# A nanobody against a Bacillus phage tail assembly chaperone

The target is a phage tail assembly chaperone from Bacillus: MAVIKIDLERPVQQFELGGKVFEVGYDDESLKKYEKVYLKMKNAYEKYEKLGLSATEKQMQESENKMRDLVTELIELYFGKGSFEHVYEASGKSILNVQKVATFVIKTLNEKGAADLKDKANHYLKK

The starting nanobody, numbered sequentially along its chain, is: EVQLLESGGGEVQPGGSLRLSCAASGFTIGTNFVSWYRQAPGKQREWVSVITSSGSIAYAESVKGRFTISRDNAKNTLYLQMSSLRAEDTAVYYCAKHLGFVPLYNDDDLAYWGQGTLVTVKP

Modelled complex:
């Protein structure tokens, strides 16, 4: 009986930042963790948007601190526990640049997933 | 071709209920992040609710406890059950499909939108 080997790429994407390479997974378990942080960030972002003109300076600061904490959590979820300090330093000590790193990771994973699906479809359908 | 078609809007008295539907084609609702948004006249579009690919759900604070998002994977249809409706709920309601595995929390990754369905809550 012949054994047919199915050989698939592992669901990881590598990123280099500040001279260090990070592996970011998009396996099912990783995606579930990203969903949880996404939901937290969506709720926090919605709350920040509703502060409006009536917000006190303290309320605005508390909301910004919450968003900062969630970006930190997201970075460490992507790049691994303890990675925020490296990412922060490599980003020029700018939380705004760290947010751009997080956004870049998300966009890359989405594009990589689409490309992988297209490549696999071409492999199995074209010959 | 990805298409989203909302229905179920109409006029309703305050405190009333409506159920919105969003029929999807060209993709599977049950394996995607899909959302409801709304836009009141003269205002920016605002998020209402999301259901994730794993089935987790979140709501905007303004609708928590009054609106329920759900999906029927067999019919490939997204729903929004609205109750205790208020005048400020008057808007055109849209369903939307997020692009890719991991949505952006700032909504830059929304790829496909329906045409919308009007909900009017009389004053």
């Amino acid at each position: 009986m012949a054994v047919i080997k199915i050989d698939l790429e592992r669901p990881v994407q590598q990123f280099e930042l500040g001279g260090k390479v990070f592996e970011v997974g998009y396996d099912d378990e990783s995606l579930k963790k990203y969903e949880k942080v996404y939901l937290k960030m969506k709720n926090a972002y919605e709350k920040y948007e509703k502060l409006g003109l009536s917000a006190t300076e303290k309320q605005m600061q508390e909301s910004e601190n919450k968003m900062r904490d969630l970006v930190t959590e997201l970075i460490e979820l992507y790049f691994g526990k303890g990675s925020f300090e490296h990412v922060y330093e490599a980003s020029g000590k700018s939380i705004l640049n760290v947010q751009k790193v997080a956004t870049f990771v998300i966009k890359t994973l989405n594009e990589k997933g689409a490309a992988d699906l297209k490549d696999k479809a071409n492999h199995y359908l074209k010959k | 071709e990805v298409q989203l078609l909302e229905s179920g809007g109409g006029e309703v008295q305050p405190g009333g209920s409506l159920r919105l539907s969003c029929a999807a084609s060209g993709f599977t609702i049950g394996t995607n992040f899909v959302s409801w948004y709304r836009q009141a006249p003269g205002k920016q579009r605002e998020w209402v609710s999301v259901i994730t690919s794993s089935g987790s759900i979140a709501y905007a604070e303004s609708v928590k406890g009054r609106f329920t998002i759900s999906r029927d994977n067999a019919k490939n249809t997204l729903y929004l059950q609205m109750s205790s409706l208020r005048a400020e709920d008057t808007a055109v309601y849209y369903c939307a499909k997020h692009l890719g595995f991991v949505p952006l929390y700032n909504d830059d990754d929304l790829a496909y939108w329906g045409q919308g369905t009007l909900v009017t809550v009389k004053p």

All structures and binding outcomes described here are computed predictions, and none comes from an experiment.

## CDR3 and the CDR2 loop

Round 1 makes two substitutions in the binder's CDR3, Gly100→Glu and Leu104→Phe. Gly100 only grazes target Asn110, while Leu104 rests against target Thr103 and Ile106. The variant is predicted to bind far more weakly, so the starting design remains the parent, the best design so far. No reliable binding pose emerges. The two larger side chains may not fit together in this version of the loop, but neither can be blamed alone.

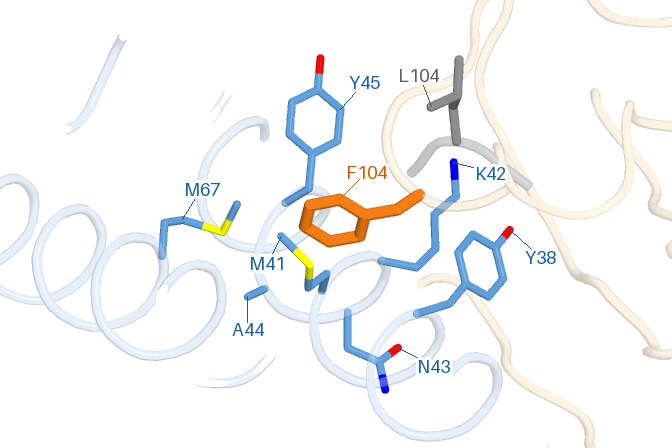
Leu104→Phe overlaid on the parent's pose near target Tyr38, Met41 and Tyr45, with the old side chain gray, the new one orange and target residues blue. The close-ups each come from a single predicted structure, whose polar contacts are dashed; some don't hold up in repeat predictions, and the text doesn't count them.

Round 2 combines Ser54→Arg, Gly100→Ala, Val102→Thr and Leu104→His. Ser54 hydrogen-bonds to target Glu35. Val102, between the two positions just tested, lies against target Tyr34 and Ile106 and has a backbone hydrogen bond with target Asn110. The modelled interface deteriorates sharply, and the binder cannot be placed with confidence. Making two hydrophobic contact residues more polar is one plausible cost.

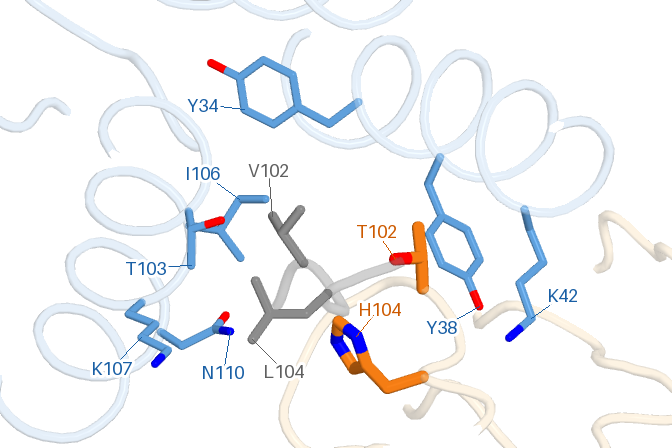
Val102→Thr and Leu104→His on the parent's pose, beside target Tyr34, Thr103, Ile106 and Asn110.

Round 3 tries Ser53→Arg and Ser56→Leu in CDR2. Both serines lightly brush target Glu35, and Ser56 also just reaches target Leu39. The pair is predicted to boost binding, and this design becomes the parent. Arg53 forms a salt bridge with target Asp28, and Leu56 settles against target Lys36 and Leu39. The longer side chains probably reach surface that serine cannot, with leucine suiting both another leucine and the hydrocarbon stem of a lysine. Either or both could supply the gain.

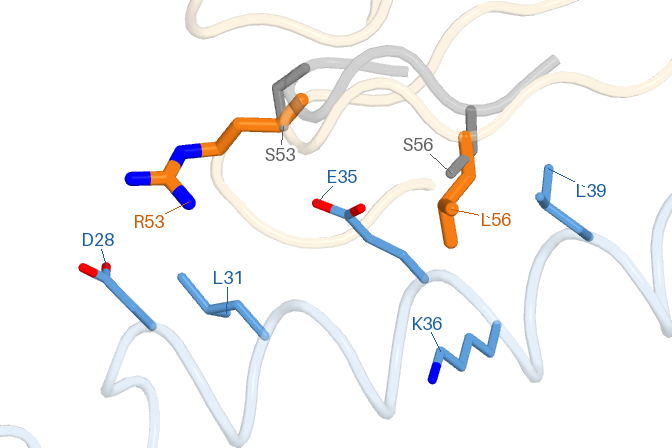
Ser53→Arg and Ser56→Leu with target Asp28, Glu35, Lys36 and Leu39.

Round 4 introduces Arg53→Asn, Ser54→Arg, Ala58→Glu and Phe101→Asn. Arg53 holds its new salt bridge, Ser54 contacts target Lys32 and bonds to Glu35, and Ala58 skims target Leu39 and Asn43. Phe101 lies against target Tyr26, Leu31 and Gly113, with a backbone hydrogen bond to Asn110. The set is computed to be strongly unfavorable and gives no dependable pose. Removing a salt bridge, a bonding hydroxyl and an aromatic contact at once is probably too much.

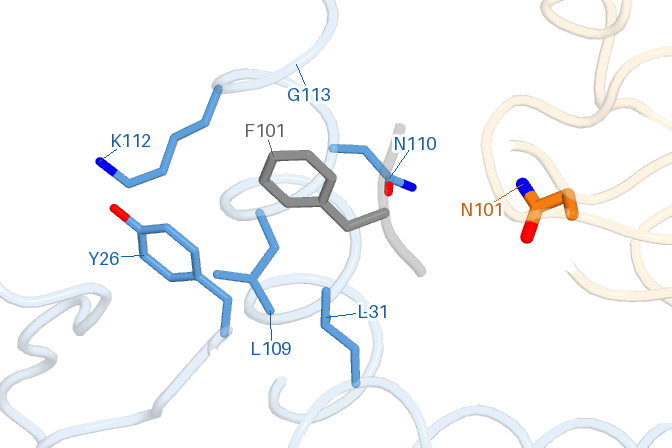
Phe101→Asn on the parent's pose, near target Tyr26, Leu31, Asn110 and Gly113.

## Around target Tyr38 and Asn110

In round 5 the substitutions are Val50→Leu and Val102→Ser. Val50 has marginal contact with target Tyr38 and Leu39, while Val102 still sits against target Tyr34 and Ile106. Predicted binding is greatly diminished. The binder shifts, Leu50 only grazes target Leu39, and Ser102 finds no stable partner. Phe101 loses its backbone bond to target Asn110, and Leu104 and Tyr105 leave target Ile106 and Met41, respectively. Valine may have been holding this arrangement of CDR3 in place.

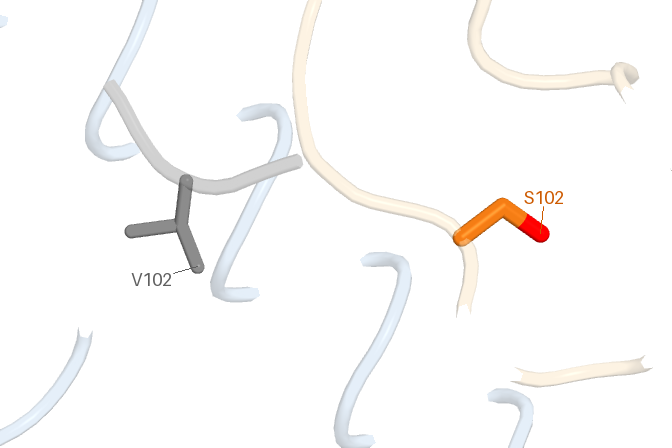
Val102→Ser with the parent overlaid on the new pose and no target residue near enough to draw.

Round 6 pairs Val50→Met with Ser54→Tyr. Val50 contributes little contact, whereas Ser54 touches target Lys32 and has both side-chain and backbone hydrogen bonds with target Glu35. This variant is predicted to bind more weakly. Met50 reaches target Tyr38, and Tyr54 spreads over target Asp28, Leu31, Lys32 and Glu35, bonding to Asp28 and keeping the backbone bond. The added contact does not explain the decline, though losing serine's side-chain bond to target Glu35 might.

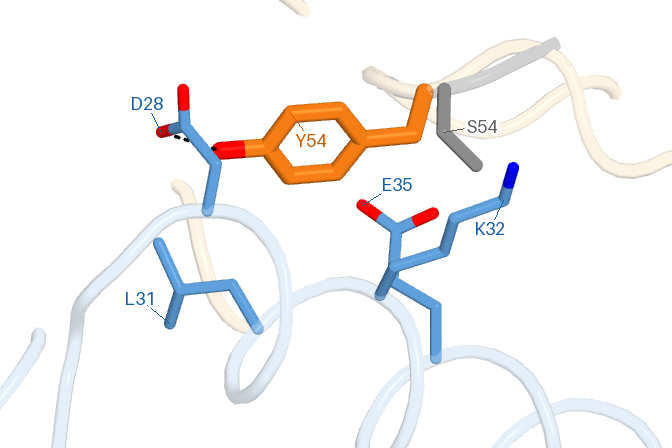
Ser54→Tyr among target Asp28, Leu31, Lys32 and Glu35.

Round 7 tests Gly100→Asp and Pro103→Arg. Gly100 is just within reach of target Asn110, and Pro103 leans on target Tyr38. The modelled interface deteriorates. In a shifted pose, Asp100 meets target Lys107, but Arg103 scarcely reaches target Thr103. Phe101 and Val102 both lose their backbone bonds to target Asn110. Proline's rigid ring may both shape the loop and suit the aromatic surface in a way flexible arginine does not.

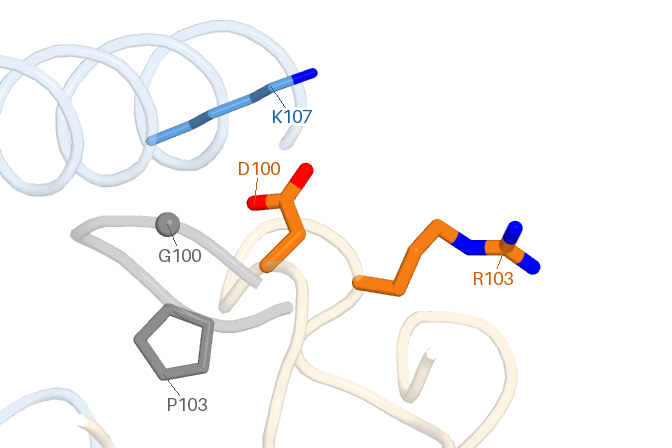
Gly100→Asp and Pro103→Arg with target Lys107, the parent overlaid on the new pose.

Round 8 makes Phe33→Asn in CDR1 and Phe101→Thr in CDR3. Phe33 covers target Glu35 and Tyr38, and Phe101 covers target Tyr26, Leu31 and Gly113. Together the substitutions are predicted to diminish binding severely, leaving no trustworthy pose. Small polar side chains presumably cannot replace the surface buried by two rings.

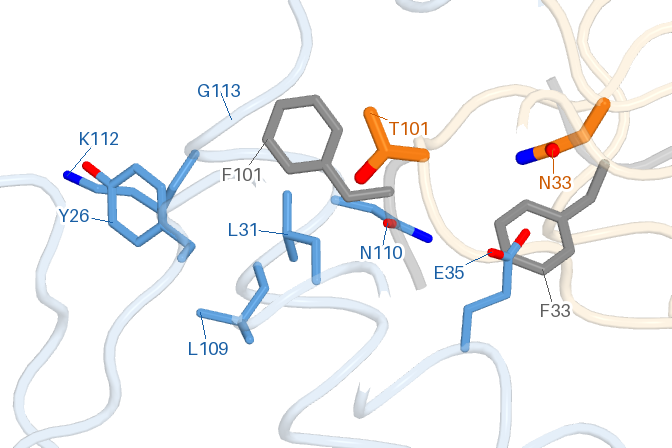
Phe33→Asn and Phe101→Thr with target Tyr26, Leu31, Glu35 and Asn110.

## The middle of CDR3 and its neighboring loops

Round 9 brings Val102→Asn and Leu104→Phe. Val102 contacts target Tyr34, Ile106 and Asn110, and Leu104 contacts target Thr103 and Ile106. The design is predicted to bind more tightly and becomes the parent.

The pose shifts. Phe104 nestles among target Met41, Met67, Val71, Gln99 and Ala102 and gains a backbone hydrogen bond with target Tyr45, while Asn102 only brushes target Thr103. Arg53 now pairs with target Glu35, and the bonds from binder Tyr37 to target Lys42 and from binder Phe101 to target Asn110 disappear. Burying a ring in this largely hydrophobic pocket probably outweighs those losses. Phe104 was also part of the unfavorable pair in round 1, so its value seems to depend on its neighbors, and Asn102 may let the loop rearrange.

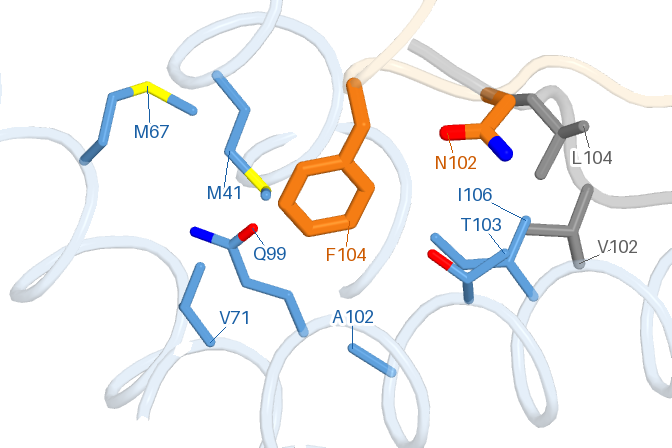
Val102→Asn and Leu104→Phe with target Met41, Met67, Val71, Gln99 and Thr103, the parent overlaid on the new pose.

Round 10 changes CDR2 through Thr52→His and Arg53→Asn. Thr52 hydrogen-bonds to target Glu35 and fits against Glu35 and Leu39, while Arg53 makes a salt bridge with the same glutamate. The result is computed to be highly unfavorable, with no well-defined pose. A likely cause is that two partners of target Glu35 are disturbed together, and histidine may be too bulky for threonine's place.

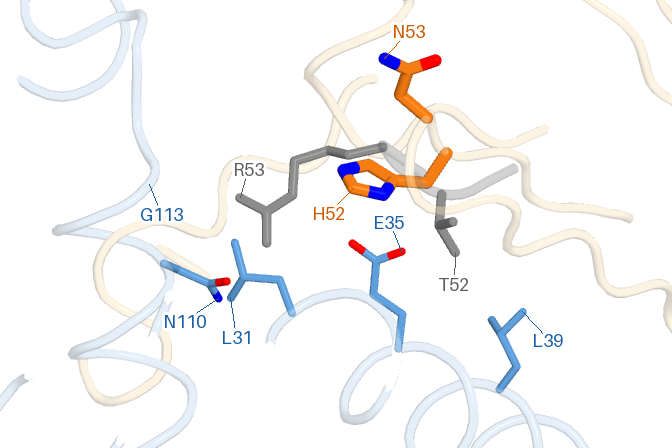
Thr52→His and Arg53→Asn on the parent's pose, near target Leu31, Glu35 and Leu39.

Round 11 combines Phe33→Ser, Leu56→Ser, Asn102→Phe and Phe104→Leu. Phe33 touches target Glu35, Leu56 spans target Lys32, Glu35 and Lys36, Asn102 skims target Thr103, and Phe104 occupies the pocket. The modelled interface deteriorates greatly. As the pose moves, Ser33 has no lasting contact and Ser56 very little. Phe102 meets target Tyr34, Glu35 and Ile106, with a backbone bond to Asn110, and Leu104 lies outside the pocket on target Ile106 and Lys107. CDR3 regains contacts resembling its original ones, but these apparently cannot make up for the lost packing.

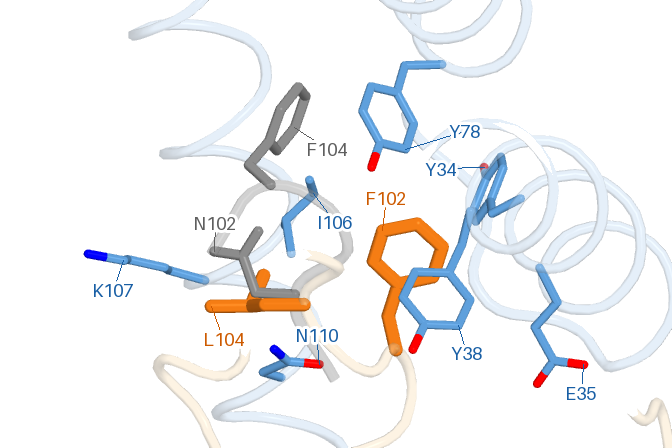
Asn102→Phe and Phe104→Leu with target Tyr34, Ile106, Lys107 and Asn110, the parent overlaid on the new pose.

Round 12 combines Ile57→Thr, His98→Leu, Gly100→Glu and Phe101→Pro. Ile57 grazes target Leu39, His98 has no consistent partner, Gly100 grazes target Asn110, and Phe101 now rests on target Tyr38 and Lys42. The modelled interface improves, and all four substitutions pass into the new parent.

Glu100 lies against target Lys107, Pro101 keeps contact with target Tyr38, and Thr57 and Leu98 touch the target only faintly. Asn102 gains a hydrogen bond to target Thr103 and Leu56 recovers target Leu39, although Arg53 loses its salt bridge. Proline may stiffen the rearranged loop, and glutamate may benefit from the nearby positive charge, but the credit cannot be divided. Glu100 and Phe104, the pair from round 1, are now accommodated in a different loop sequence.

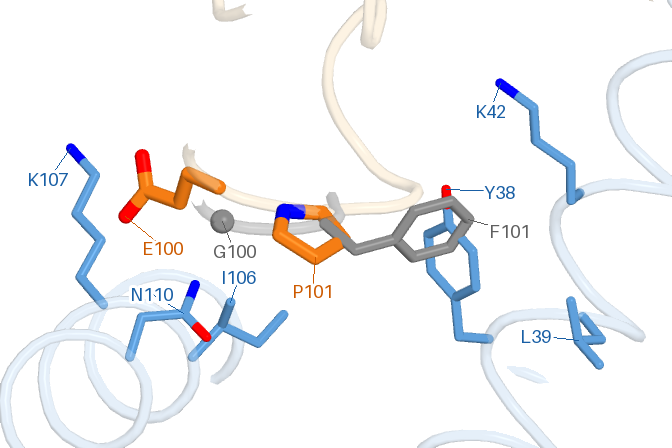
Gly100→Glu and Phe101→Pro with target Tyr38, Lys42, Lys107 and Asn110.

## Target Glu35 and the pocket at Met41

Round 13 tries Phe33→Leu and Thr52→Lys. Phe33 lies over target Glu35 and Tyr38, and Thr52 bonds to target Glu35 beside Leu39. The variant is predicted to bind much more weakly, and its placement is uncertain. Lysine might seem a natural partner for glutamate, but this site probably needs threonine's short reach. The loss of the ring at binder position 33 may also contribute.

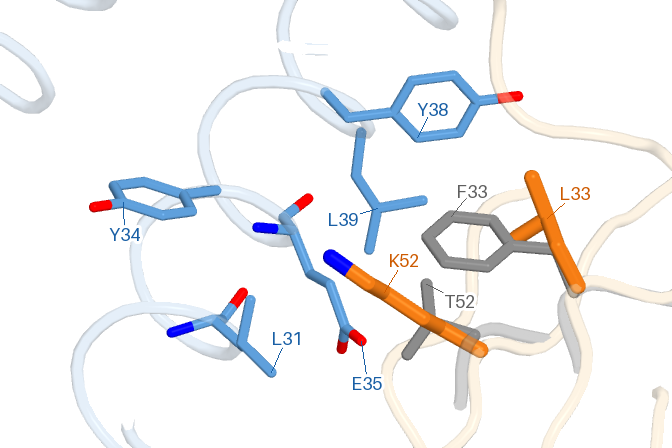
Phe33→Leu and Thr52→Lys on the parent's pose, beside target Glu35, Tyr38 and Leu39.

Round 14 makes Tyr59→His and Phe104→Asn. Tyr59 hardly contacts target Asn43, while Phe104 sits among target Met41, Val71, Gln99 and Ala102. These substitutions are computed to be unfavorable. His59 gains a backbone hydrogen bond with target Asn43, but Asn104 merely brushes target Lys100. The binder shifts, bringing Phe33 onto target Ile106 and Lys107 and taking Pro101 off target Tyr38. This suggests that Phe104 anchors the pose and that a small amide is a poor match for its pocket.

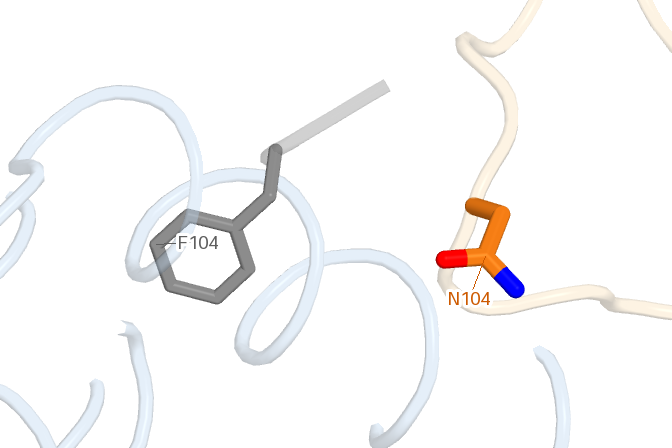
Phe104→Asn with the parent overlaid on the new pose and no target residue within drawing distance.

Round 15 introduces Phe33→Asp, Thr52→Asp, Ala58→Tyr and Phe104→His. Phe33 and Thr52 both contact target Glu35, Ala58 rests on target Leu39, and Phe104 fills the pocket. The set is predicted to diminish binding drastically, and no convincing pose is found. Two new carboxylates beside a glutamate would be expected to repel it, and histidine is more polar than the ring it replaces, though neither effect is isolated.

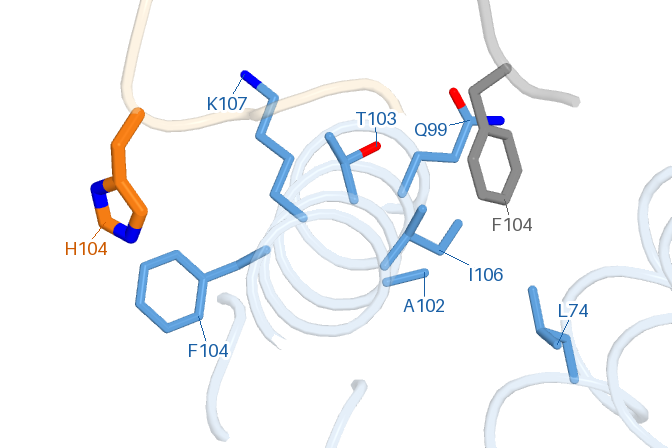
Binder Phe104→His on the parent's pose, near target Leu74, Gln99, Ala102 and Thr103.

## The rim of the interface

In round 16 the substitutions are Arg53→Tyr and Asp107→Trp. Arg53 by now only skims target Glu35 and Asn110, whereas Asp107 forms a salt bridge with target Lys42. The design is predicted to bind more weakly than the parent. Tyr53 finds target Leu31, but Trp107 makes no persistent contact. The lost charge pair is the likeliest explanation, since the large new ring supplies nothing in its place.

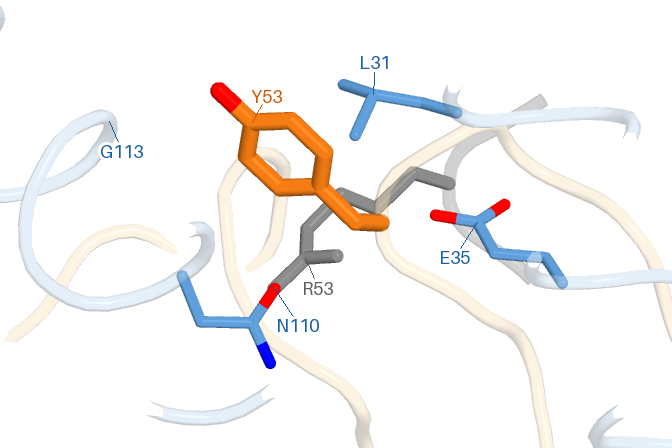
Arg53→Tyr with target Leu31, Glu35, Asn110 and Gly113.

Round 17 tests Ala58→Gly and Tyr105→Gly. Ala58 lies against target Leu39, and Tyr105 has only slight contact with target Thr103. Predicted binding is essentially unchanged, and the parent is kept. Gly58 grazes target Leu39, and Gly105 grazes target Lys42 and Tyr45. Asn102 loses its bond to target Thr103, but binder Tyr59 and Leu99 gain backbone bonds with target Asn43 and Asn110, respectively, and Pro101 reaches target Ile106. Gains and losses appear to cancel.

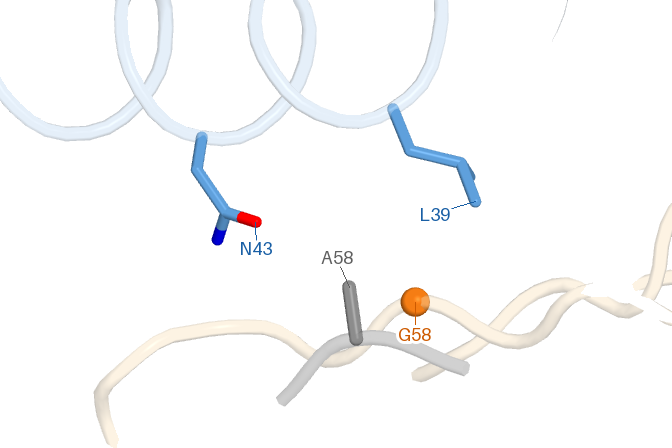
Ala58→Gly beside target Leu39 and Asn43.

## The whole interface

The best design overall comes from round 12: EVQLLESGGGEVQPGGSLRLSCAASGFTIGTNFVSWYRQAPGKQREWVSVITRSGLTAYAESVKGRFTISRDNAKNTLYLQMSSLRAEDTAVYYCAKLLEPNPFYNDDDLAYWGQGTLVTVKP

It carries Ser53→Arg and Ser56→Leu from round 3, Val102→Asn and Leu104→Phe from round 9, and Ile57→Thr, His98→Leu, Gly100→Glu and Phe101→Pro from round 12. It is predicted to bind far more tightly than the starting nanobody, although confidence in its modelled interface is only moderate.

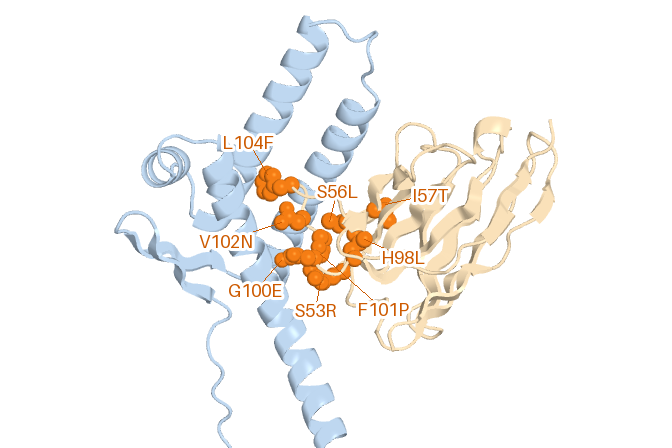
The final complex, with the target pale blue, the binder pale orange and the side chains that differ from the start as orange spheres.

Around target Glu35, the predictions favor short hydroxyl side chains at binder positions 52 and 54, along with an aromatic ring at 33 that also covers target Tyr38. A leucine at binder position 56 extends the packing along the same helix, from target Lys32 to Leu39. Target Lys42 is met by the binder's acidic Asp107 and by Tyr37 and Trp47, two framework residues that were never varied.

In CDR3, the predictions favor phenylalanine at 104 in the pocket formed by target Met41, Val71, Gln99 and Ala102, provided the surrounding loop suits it. Here that loop offers Pro101 and Pro103 to target Tyr38, Asn102 to target Thr103, and Glu100 to target Lys107. The side chains at binder positions 58 and 105 appear dispensable in this pose.

Because every round changes several residues, the cautions are inferences. The predictions disfavor bulky or charged residues at binder positions 52 and 54, acids beside target Glu35, loss of the ring at 33 or the charge at 107, and polar replacements at 104.